The target is a barstar family protein from Paenibacillus.

Target sequence: MTRIHSASNHFVRLDKRGEVYTLDGEYISDFTTFFIALGEAINGPGGYYGFSLDSISDCLCGGFGTVGPFTIHWKNAHYFLERFEEEWDQEERCYGFSPQQYFMDLLTILVSGGVTVNFFSNKIAKQEGDFEMDIN

Starting minibinder: PPPEVSLVLSKDMTPADLEKLLIDGIHIAPEAVLPFIEQLGEVLIRVGKSEKEVRAVYDRAMKVYDEVMAQ

Folding the sequences together gives this model.
Amino acid sequence: MTRIHSASNHFVRLDKRGEVYTLDGEYISDFTTFFIALGEAINGPGGYYGFSLDSISDCLCGGFGTVGPFTIHWKNAHYFLERFEEEWDQEERCYGFSPQQYFMDLLTILVSGGVTVNFFSNKIAKQEGDFEMDIN
Amino acid sequence: PPPEVSLVLSKDMTPADLEKLLIDGIHIAPEAVLPFIEQLGEVLIRVGKSEKEVRAVYDRAMKVYDEVMAQ
């Protein structure tokens, strides 16, 4: 297939590929904040890259700024991993799912779309802080 | 500072790649890795990796986890 478009400023904004997007996990504690962080990493402040399983699936098909393969570097992922189950009952998009089911479906959609998800954490459970500071 | 744990999930991973990541992570931060053992395996099955091989990885990773936690 030949290139199907003459270049223009609007059209040369084709989907990127092979990108690495870094998420600041300090601000990610549930699925809502995950999608906000992802949209901003991909498309800049206020940017959009899905807000549900269905919509991120659509984004991965193209037209929203990037397509697979790409990499998510999820720094400080423990903020999400430790809290998403507790935040679950306040997430309307998650009606009818367990939090673990929704997370698994999200990961499957991403990986199937050619996304590599790299979870980082430098907060390790062997540290002494856990027995003093978990509760408020 | 404590060492950074990294767990990677991608379509190109083999079950052996997953096993190495899980076991290495268990030795660094077992409680942080435990929630991932079943979830990452299931994702690999859903994207077409061998269920038999992934279940074997899960079983071996859980044995390592139990050994580490018994210390």

All structures and outcomes here are computed predictions, plausible but not checked by measurement.

Changing binder alanine 29 to phenylalanine gave a large predicted loss in binding. The alanine, in a loop, had rested against target Ile124, whereas the ring lay against target Ser121. Binder Ser6 lost its hydrogen bond to target Asn118, and binder Glu31 came near the like charge of target Glu85, suggesting that the extra bulk disturbed the fit well beyond the loop.

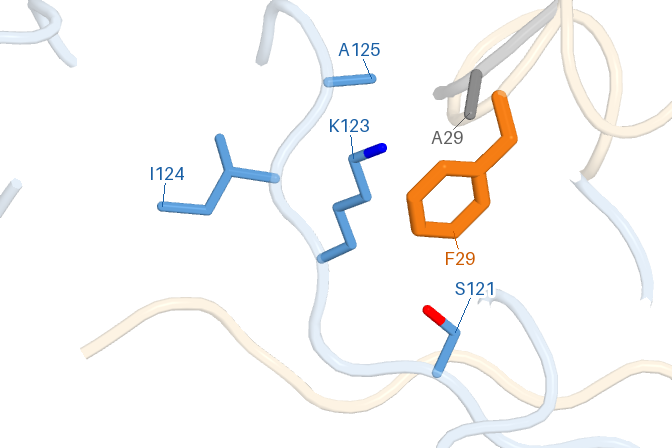
Alanine 29 to phenylalanine, overlaid near target Ser121 and Ile124, with the old side chain gray, the new one orange and target residues blue. Dashes in these pictures mark polar contacts in a single prediction; some don't hold up in repeat predictions, and the text doesn't count them.

Valine 43 to alanine, in the binder's second helix, was predicted to diminish binding sharply. The valine had nestled against Met104 and Leu107 on a target helix, and the variant could not be placed with confidence. A lone methyl group probably covered too little of that hydrophobic patch.

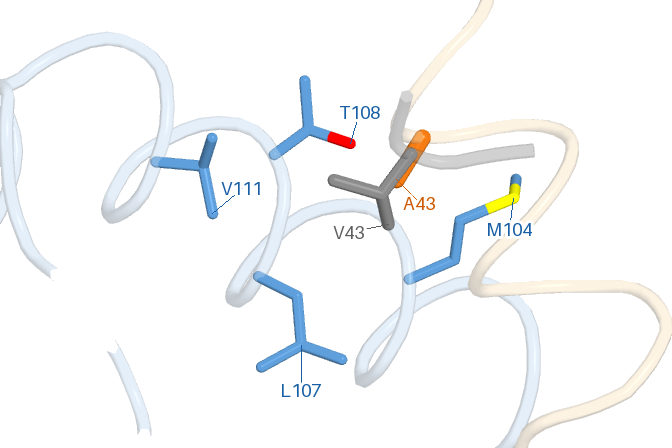
Valine 43 to alanine beside target Met104, Leu107 and Val111.

Proline 3 to phenylalanine, paired with valine 47 to tyrosine, brought a large predicted loss. In the incumbent, loop residue Pro3 met target Ile124, and Val47 on the second helix met target Val111. No reliable pose emerged with the two aromatics. Crowding is plausible, but neither edit can be singled out.

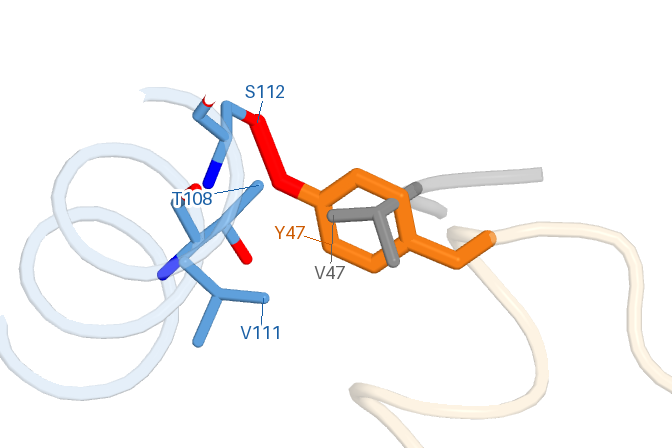
Valine 47 to tyrosine near target Thr108, Val111 and Ser112.

Lysine 11 to alanine with valine 47 to threonine was predicted to diminish binding. The loop lysine had only grazed target Val111, Ser112 and Gly114, and alanine brushed just Val111. Binder Thr47 still sat against Val111, while Pro3 left target Ile124. Threonine keeps valine's shape but swaps a methyl for a hydroxyl, possibly a poorer match for a nonpolar neighbor, though trimming the lysine may also have mattered.

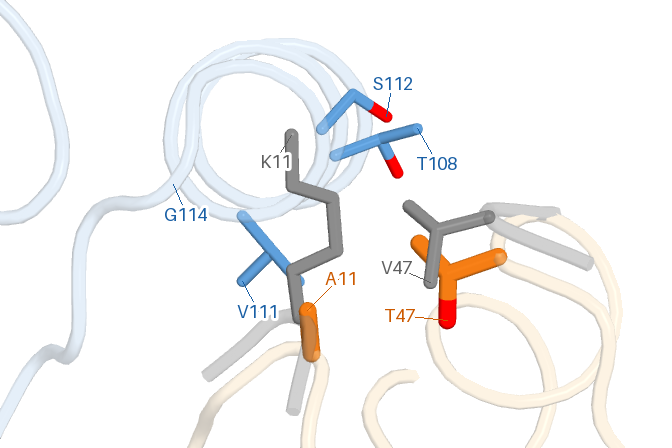
Lysine 11 to alanine and valine 47 to threonine, with target Val111, Ser112 and Gly114.

Alanine 29 to asparagine produced a large predicted gain, and this variant became the incumbent. The residue traded its contact with target Ile124 for a hydrogen bond to the backbone of target Lys123. Binder Pro3 also left Ile124, while Pro2 and Ala32 settled against target Asn122 and Ser121, respectively. A compact amide apparently suited this polar stretch better than either a methyl group or an aromatic ring.

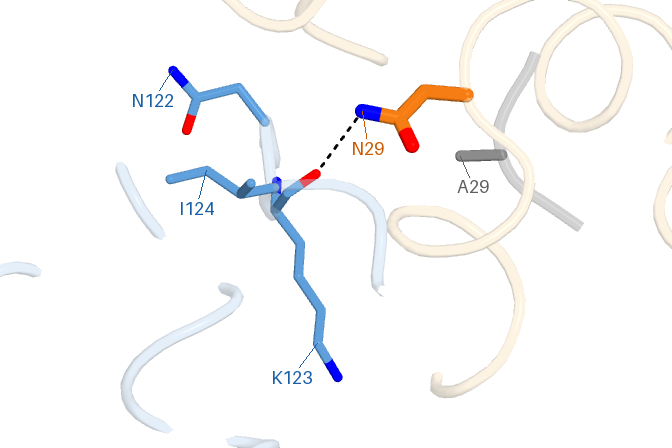
Alanine 29 to asparagine next to target Asn122, Lys123 and Ile124.

With Asn29 carried forward, valine 5 to methionine was predicted to diminish binding greatly. This position on the binder's strand kept its backbone hydrogen bond with target Ser121, but binder Pro2, Ala32 and Pro35 came away from target Asn122, Ser121 and Leu81, respectively. Beta-branched valine favors strands, and the longer, more flexible methionine may have unsettled the surrounding structure.

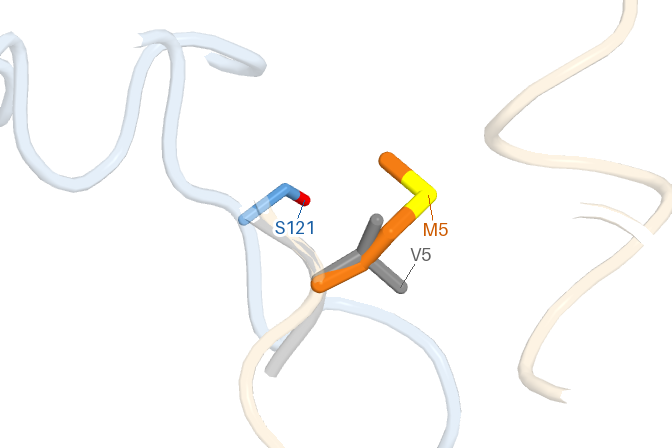
Valine 5 to methionine opposite target Ser121.

Serine 10 to tyrosine led to a large predicted loss. The serine, in the loop just past the binder's strand, had lain against target Thr116, and the variant had no dependable placement. There may be little room for a ring where the paired strands end.

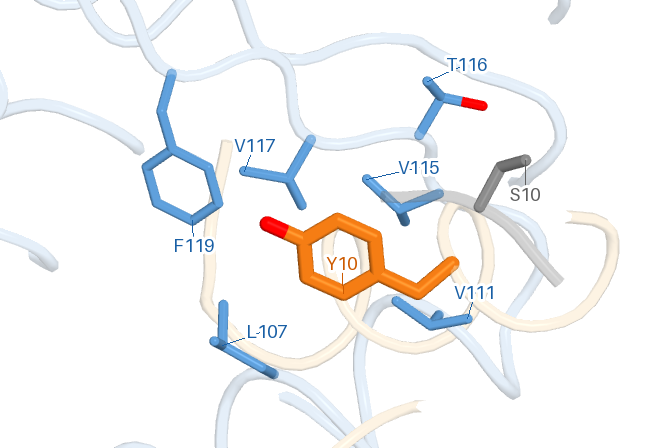
Serine 10 to tyrosine, laid onto the earlier pose near target Val115, Thr116 and Val117.

For valine 43 to serine plus methionine 69 to tyrosine, the result was a predicted loss. Valine had engaged target Met104, Leu107 and Val111, while serine only skimmed Met104 and Leu107. Binder Gln39 also moved from target Met104 to Leu81. Position 69, in the third helix, made no lasting target contact in either form. That makes the small, polar serine the likelier cause, in line with the earlier alanine at 43.

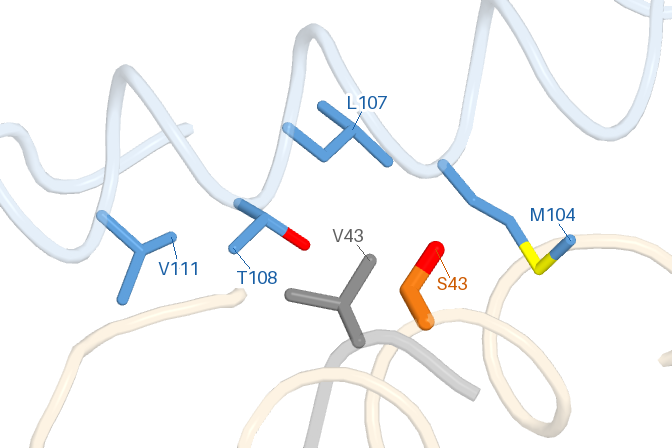
Valine 43 to serine facing target Met104, Leu107 and Val111.

Leucine 9 to tyrosine together with serine 10 to tyrosine was predicted to diminish binding severely. Binder Leu9 had done double duty, pairing its backbone with target Val117 and tucking its side chain against target Leu107 and Val111. The variant's pose was uncertain. Since Tyr10 alone had already caused a large predicted loss, this says little about Tyr9.

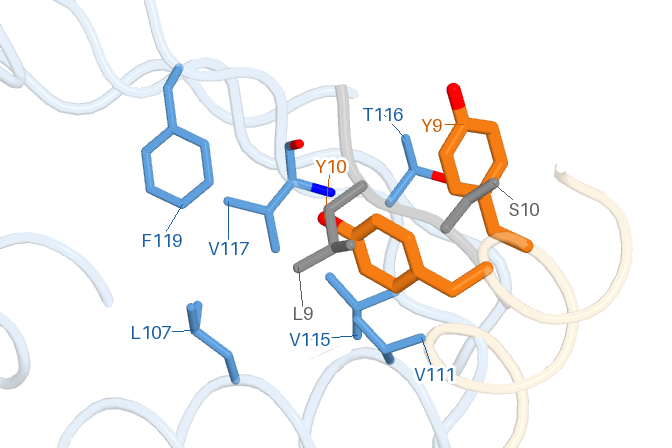
Leucine 9 to tyrosine and serine 10 to tyrosine, laid onto the earlier pose by target Leu107, Val111, Thr116 and Val117.

Glutamine 39 to tryptophan and leucine 40 to histidine, both in the second helix, were predicted to boost binding, and both joined Asn29 in the incumbent. Glutamine had leaned on target Met104, whereas the broad indole spread across Leu81, Phe84, Phe103 and Met104, a hydrophobic surface well suited to it. His40 met target Phe119 as leucine had.

Binder Leu7 and Val8 also gained backbone hydrogen bonds to target Asn118, although Arg46 lost its hydrogen bond to target Gln101, and Pro35 and Val43 gave up target Leu81 and Met104, respectively. The tryptophan's contacts changed most, but the two edits were never separated, so the credit belongs to the pair.

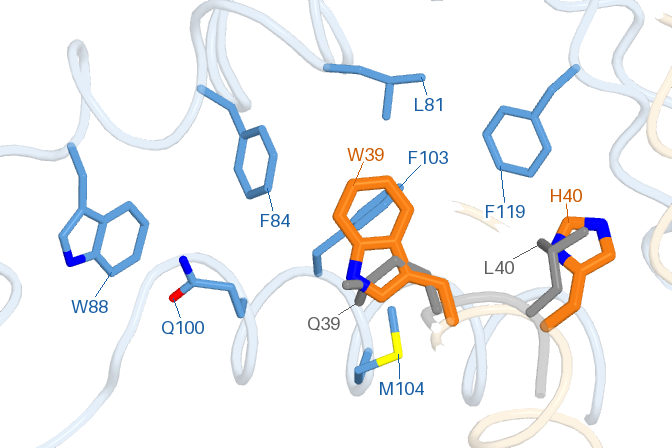
Glutamine 39 to tryptophan and leucine 40 to histidine among target Leu81, Phe84, Phe103, Met104 and Phe119.

Valine 8 to serine with alanine 32 to asparagine gave a large predicted loss. Ser8 hydrogen-bonded to target Asn118, and Asn32 on the second helix bonded to target Ser121 and pressed against Lys123, both of which alanine had scarcely reached. However, binder Ser6 and Leu7 lost their own bonds to Asn118. The new polar contacts apparently did not make up for a disturbed strand.

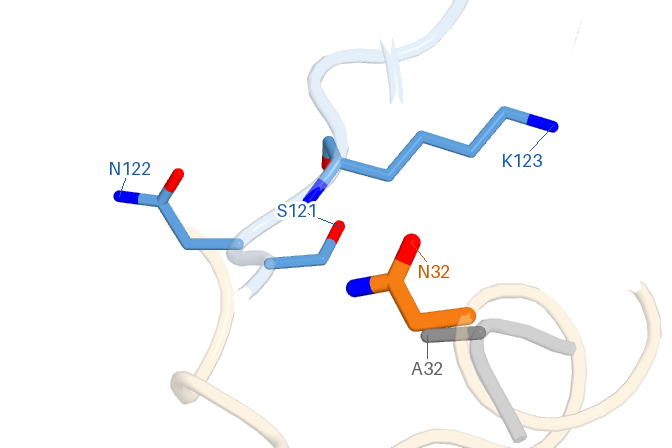
Alanine 32 to asparagine near target Ser121, Asn122 and Lys123.

Glutamate 31 to glutamine left predicted binding essentially unchanged, so the incumbent stayed. This second-helix position had no stable contact with the target, and the neutral amide reached target Ala125. That contact was probably too peripheral to matter.

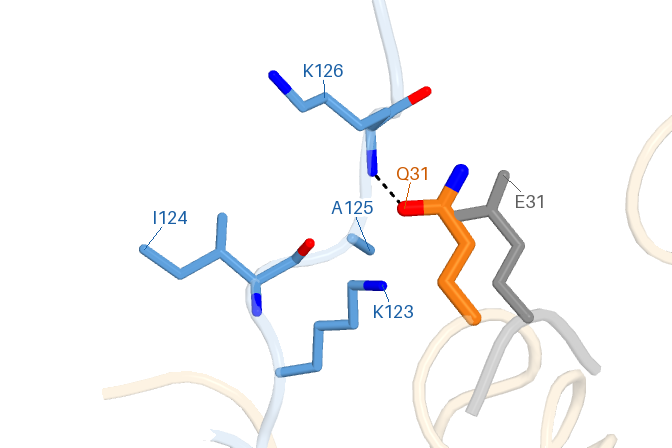
Glutamate 31 to glutamine alongside target Lys123, Ala125 and Lys126.

Valine 47 to serine was predicted to diminish binding strongly. Both side chains made only glancing contact with target Thr108, Val111 and Ser112, so the local contacts do not explain the result. Farther off, binder Leu7 and Val8 lost their bonds to target Asn118, and Trp39 left target Leu81, hinting that valine helped to seat the helix.

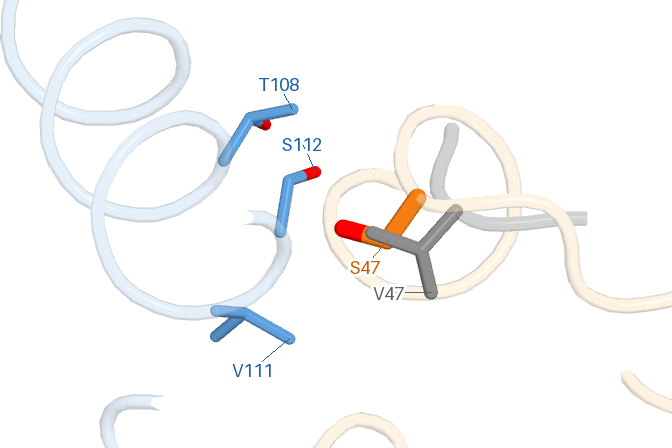
Valine 47 to serine by target Thr108, Val111 and Ser112.

Two loop edits, glutamate 4 to aspartate and asparagine 29 to phenylalanine, produced a large predicted loss. The shorter acid hardly reached target Phe120, where glutamate had rested, and Phe29 lay against target Ile124. The binder shifted, gaining hydrogen bonds to target Thr116 and Ser112 but losing those from Ser6 and Leu7 to target Asn118. Phenylalanine at 29 had fared badly before, though either edit could have contributed here.

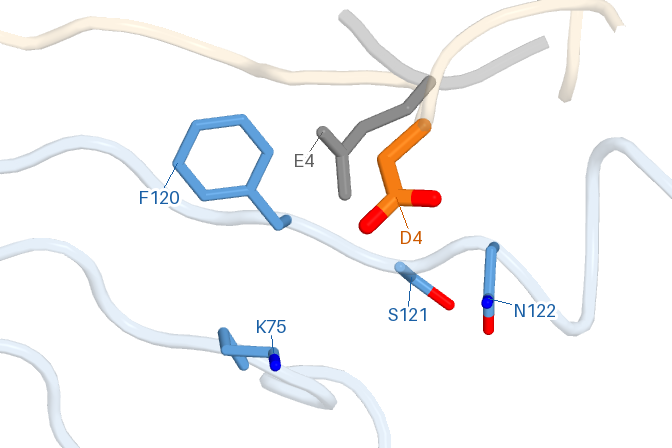
Glutamate 4 to aspartate near target Phe120 and Asn122.

Leucine 9 to methionine combined with valine 43 to isoleucine was predicted to diminish binding substantially. Met9 kept the backbone pairing with target Val117 and the contact with Leu107, but exchanged target Val111 for Phe119, while Ile43 added target Met104. Binder His40 lost Phe119, and Val8 lost its bond to target Asn118. Both edits preserved hydrophobicity, so side-chain shape seems to matter in this cluster.

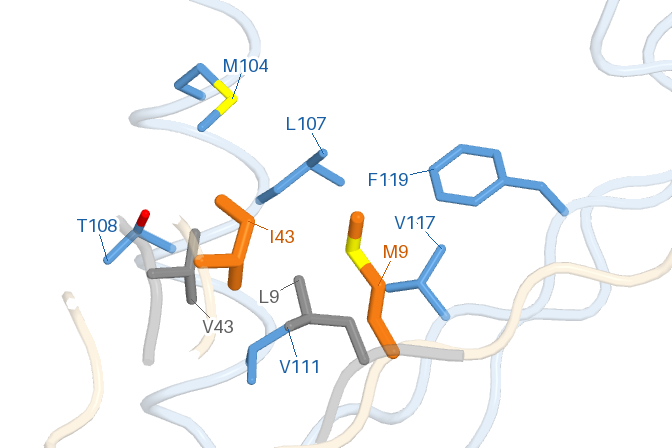
Leucine 9 to methionine and valine 43 to isoleucine around target Met104, Leu107, Val111 and Phe119.

With glutamate 42 to lysine and arginine 46 to valine came a large predicted loss. Both original residues had reached from the second helix to target Met104, and the arginine also touched target Thr108 and formed a salt bridge with Asp105. No trustworthy pose was found for the variant. Valine cannot make that bridge, but the charge reversal at 42 may share the blame.

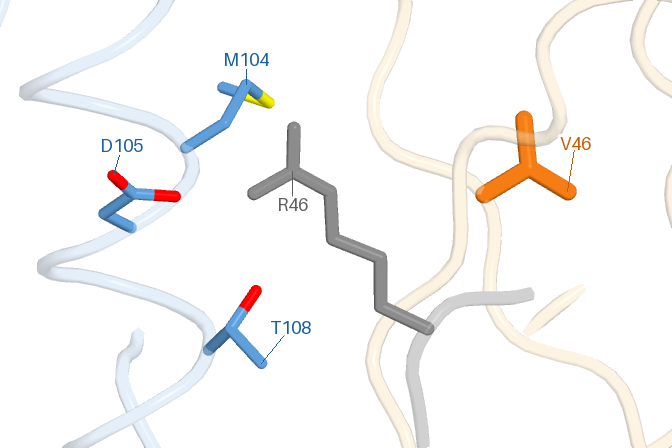
Arginine 46 to valine, laid onto the earlier pose beside target Met104, Asp105 and Thr108.

Histidine 40 to proline was predicted to diminish binding. The histidine had sat against target Phe119, while proline made no consistent target contact. Binder Trp39 picked up target Phe119 and Leu107, but Ser6, Leu7 and Val8 all lost their bonds to target Asn118. Proline lacks a backbone NH and may have distorted the helix.

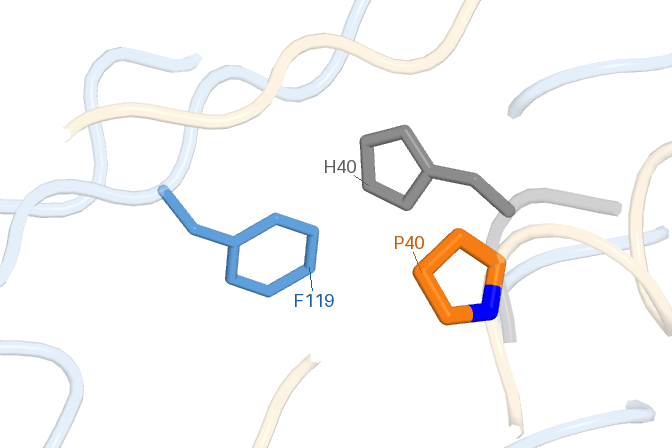
Histidine 40 to proline next to target Phe119.

Leucine 7 to tyrosine plus arginine 46 to histidine resulted in a large predicted loss. Tyr7 still paired with the backbone of target Phe119, but the hydrogen bonds from binder positions 6 to 8 to target Asn118 disappeared. His46 stayed against target Met104 and Thr108 without bridging to Asp105, as expected of a shorter, mostly neutral side chain. Either disruption could account for the outcome.

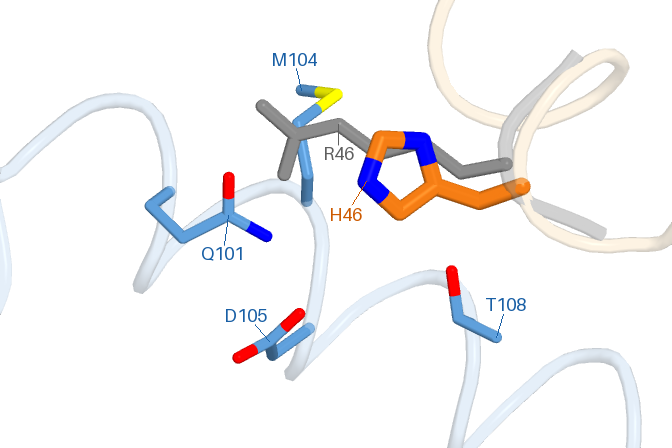
Arginine 46 to histidine, overlaid near target Met104, Asp105 and Thr108.

Alanine 32 to lysine yielded a predicted loss. Alanine had only brushed target Ser121 and Lys123, whereas lysine brought its positive charge close to that of Lys123. Binder Val5 moved from target Ser121 to Ile124 and Ala125, and Val8 lost its bond to target Asn118. Charge repulsion is a reasonable explanation.

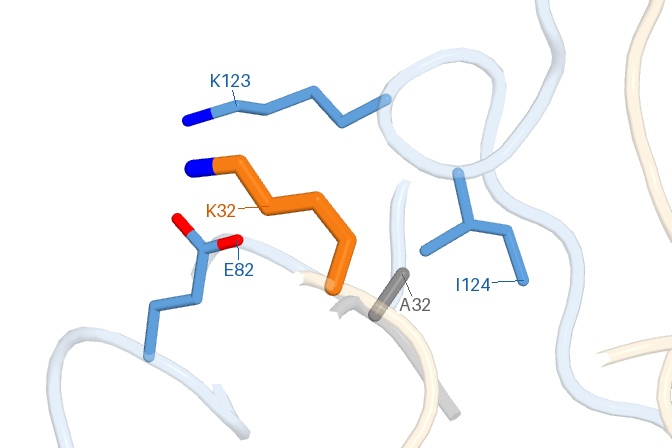
Alanine 32 to lysine, overlaid near target Glu82, Lys123 and Ile124.

The best design overall carried alanine 29 to asparagine, glutamine 39 to tryptophan and leucine 40 to histidine. It showed a large predicted gain over the start and had a confidently modelled interface.

Final sequence: PPPEVSLVLSKDMTPADLEKLLIDGIHINPEAVLPFIEWHGEVLIRVGKSEKEVRAVYDRAMKVYDEVMAQ

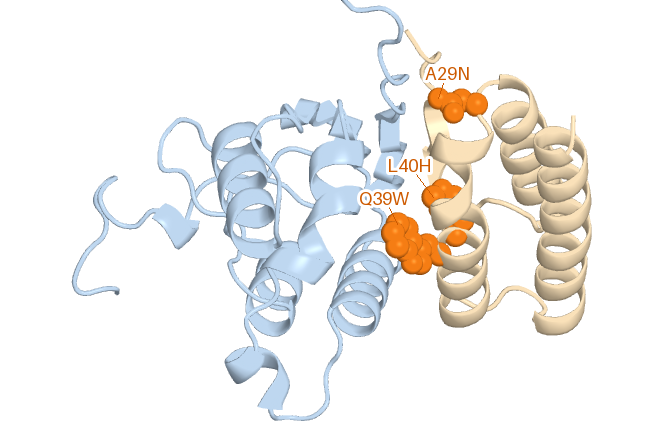
The whole final complex, with the target pale blue, the binder pale orange and the side chains that differ from the start as orange spheres.

Against this target, the predictions favor a binder strand whose positions 5, 7 and 9 pair with the backbone of target Ser121, Phe119 and Val117, supported by hydrogen bonds from positions 6 to 8 to target Asn118. The favored strand has valines at 5 and 8, serine at 6 and leucines at 7 and 9, followed by a small residue at 10.

Beside it, they favor a second helix that covers the target's hydrophobic face. Binder Phe36 and the Trp39 and His40 pair lie over target Leu81, Phe84, Phe103, Met104 and Phe119, and binder Val43 joins Leu9 against target Leu107 and Val111. A long, positive side chain at 46 reaches target Asp105, and valine is preferred at 47 despite its light contact. In the binder's loop, asparagine is favored at 29, although its hydrogen bond to target Lys123 did not persist in the final model.

The predictions argue against aromatic bulk at binder positions 10 and 29, methionine at 5, small or polar residues at 43 and 47, proline at 40 and a positive charge at 32. They also caution against adding contacts at the expense of the strand's hydrogen bonds to target Asn118, since every variant that made that trade showed a predicted loss.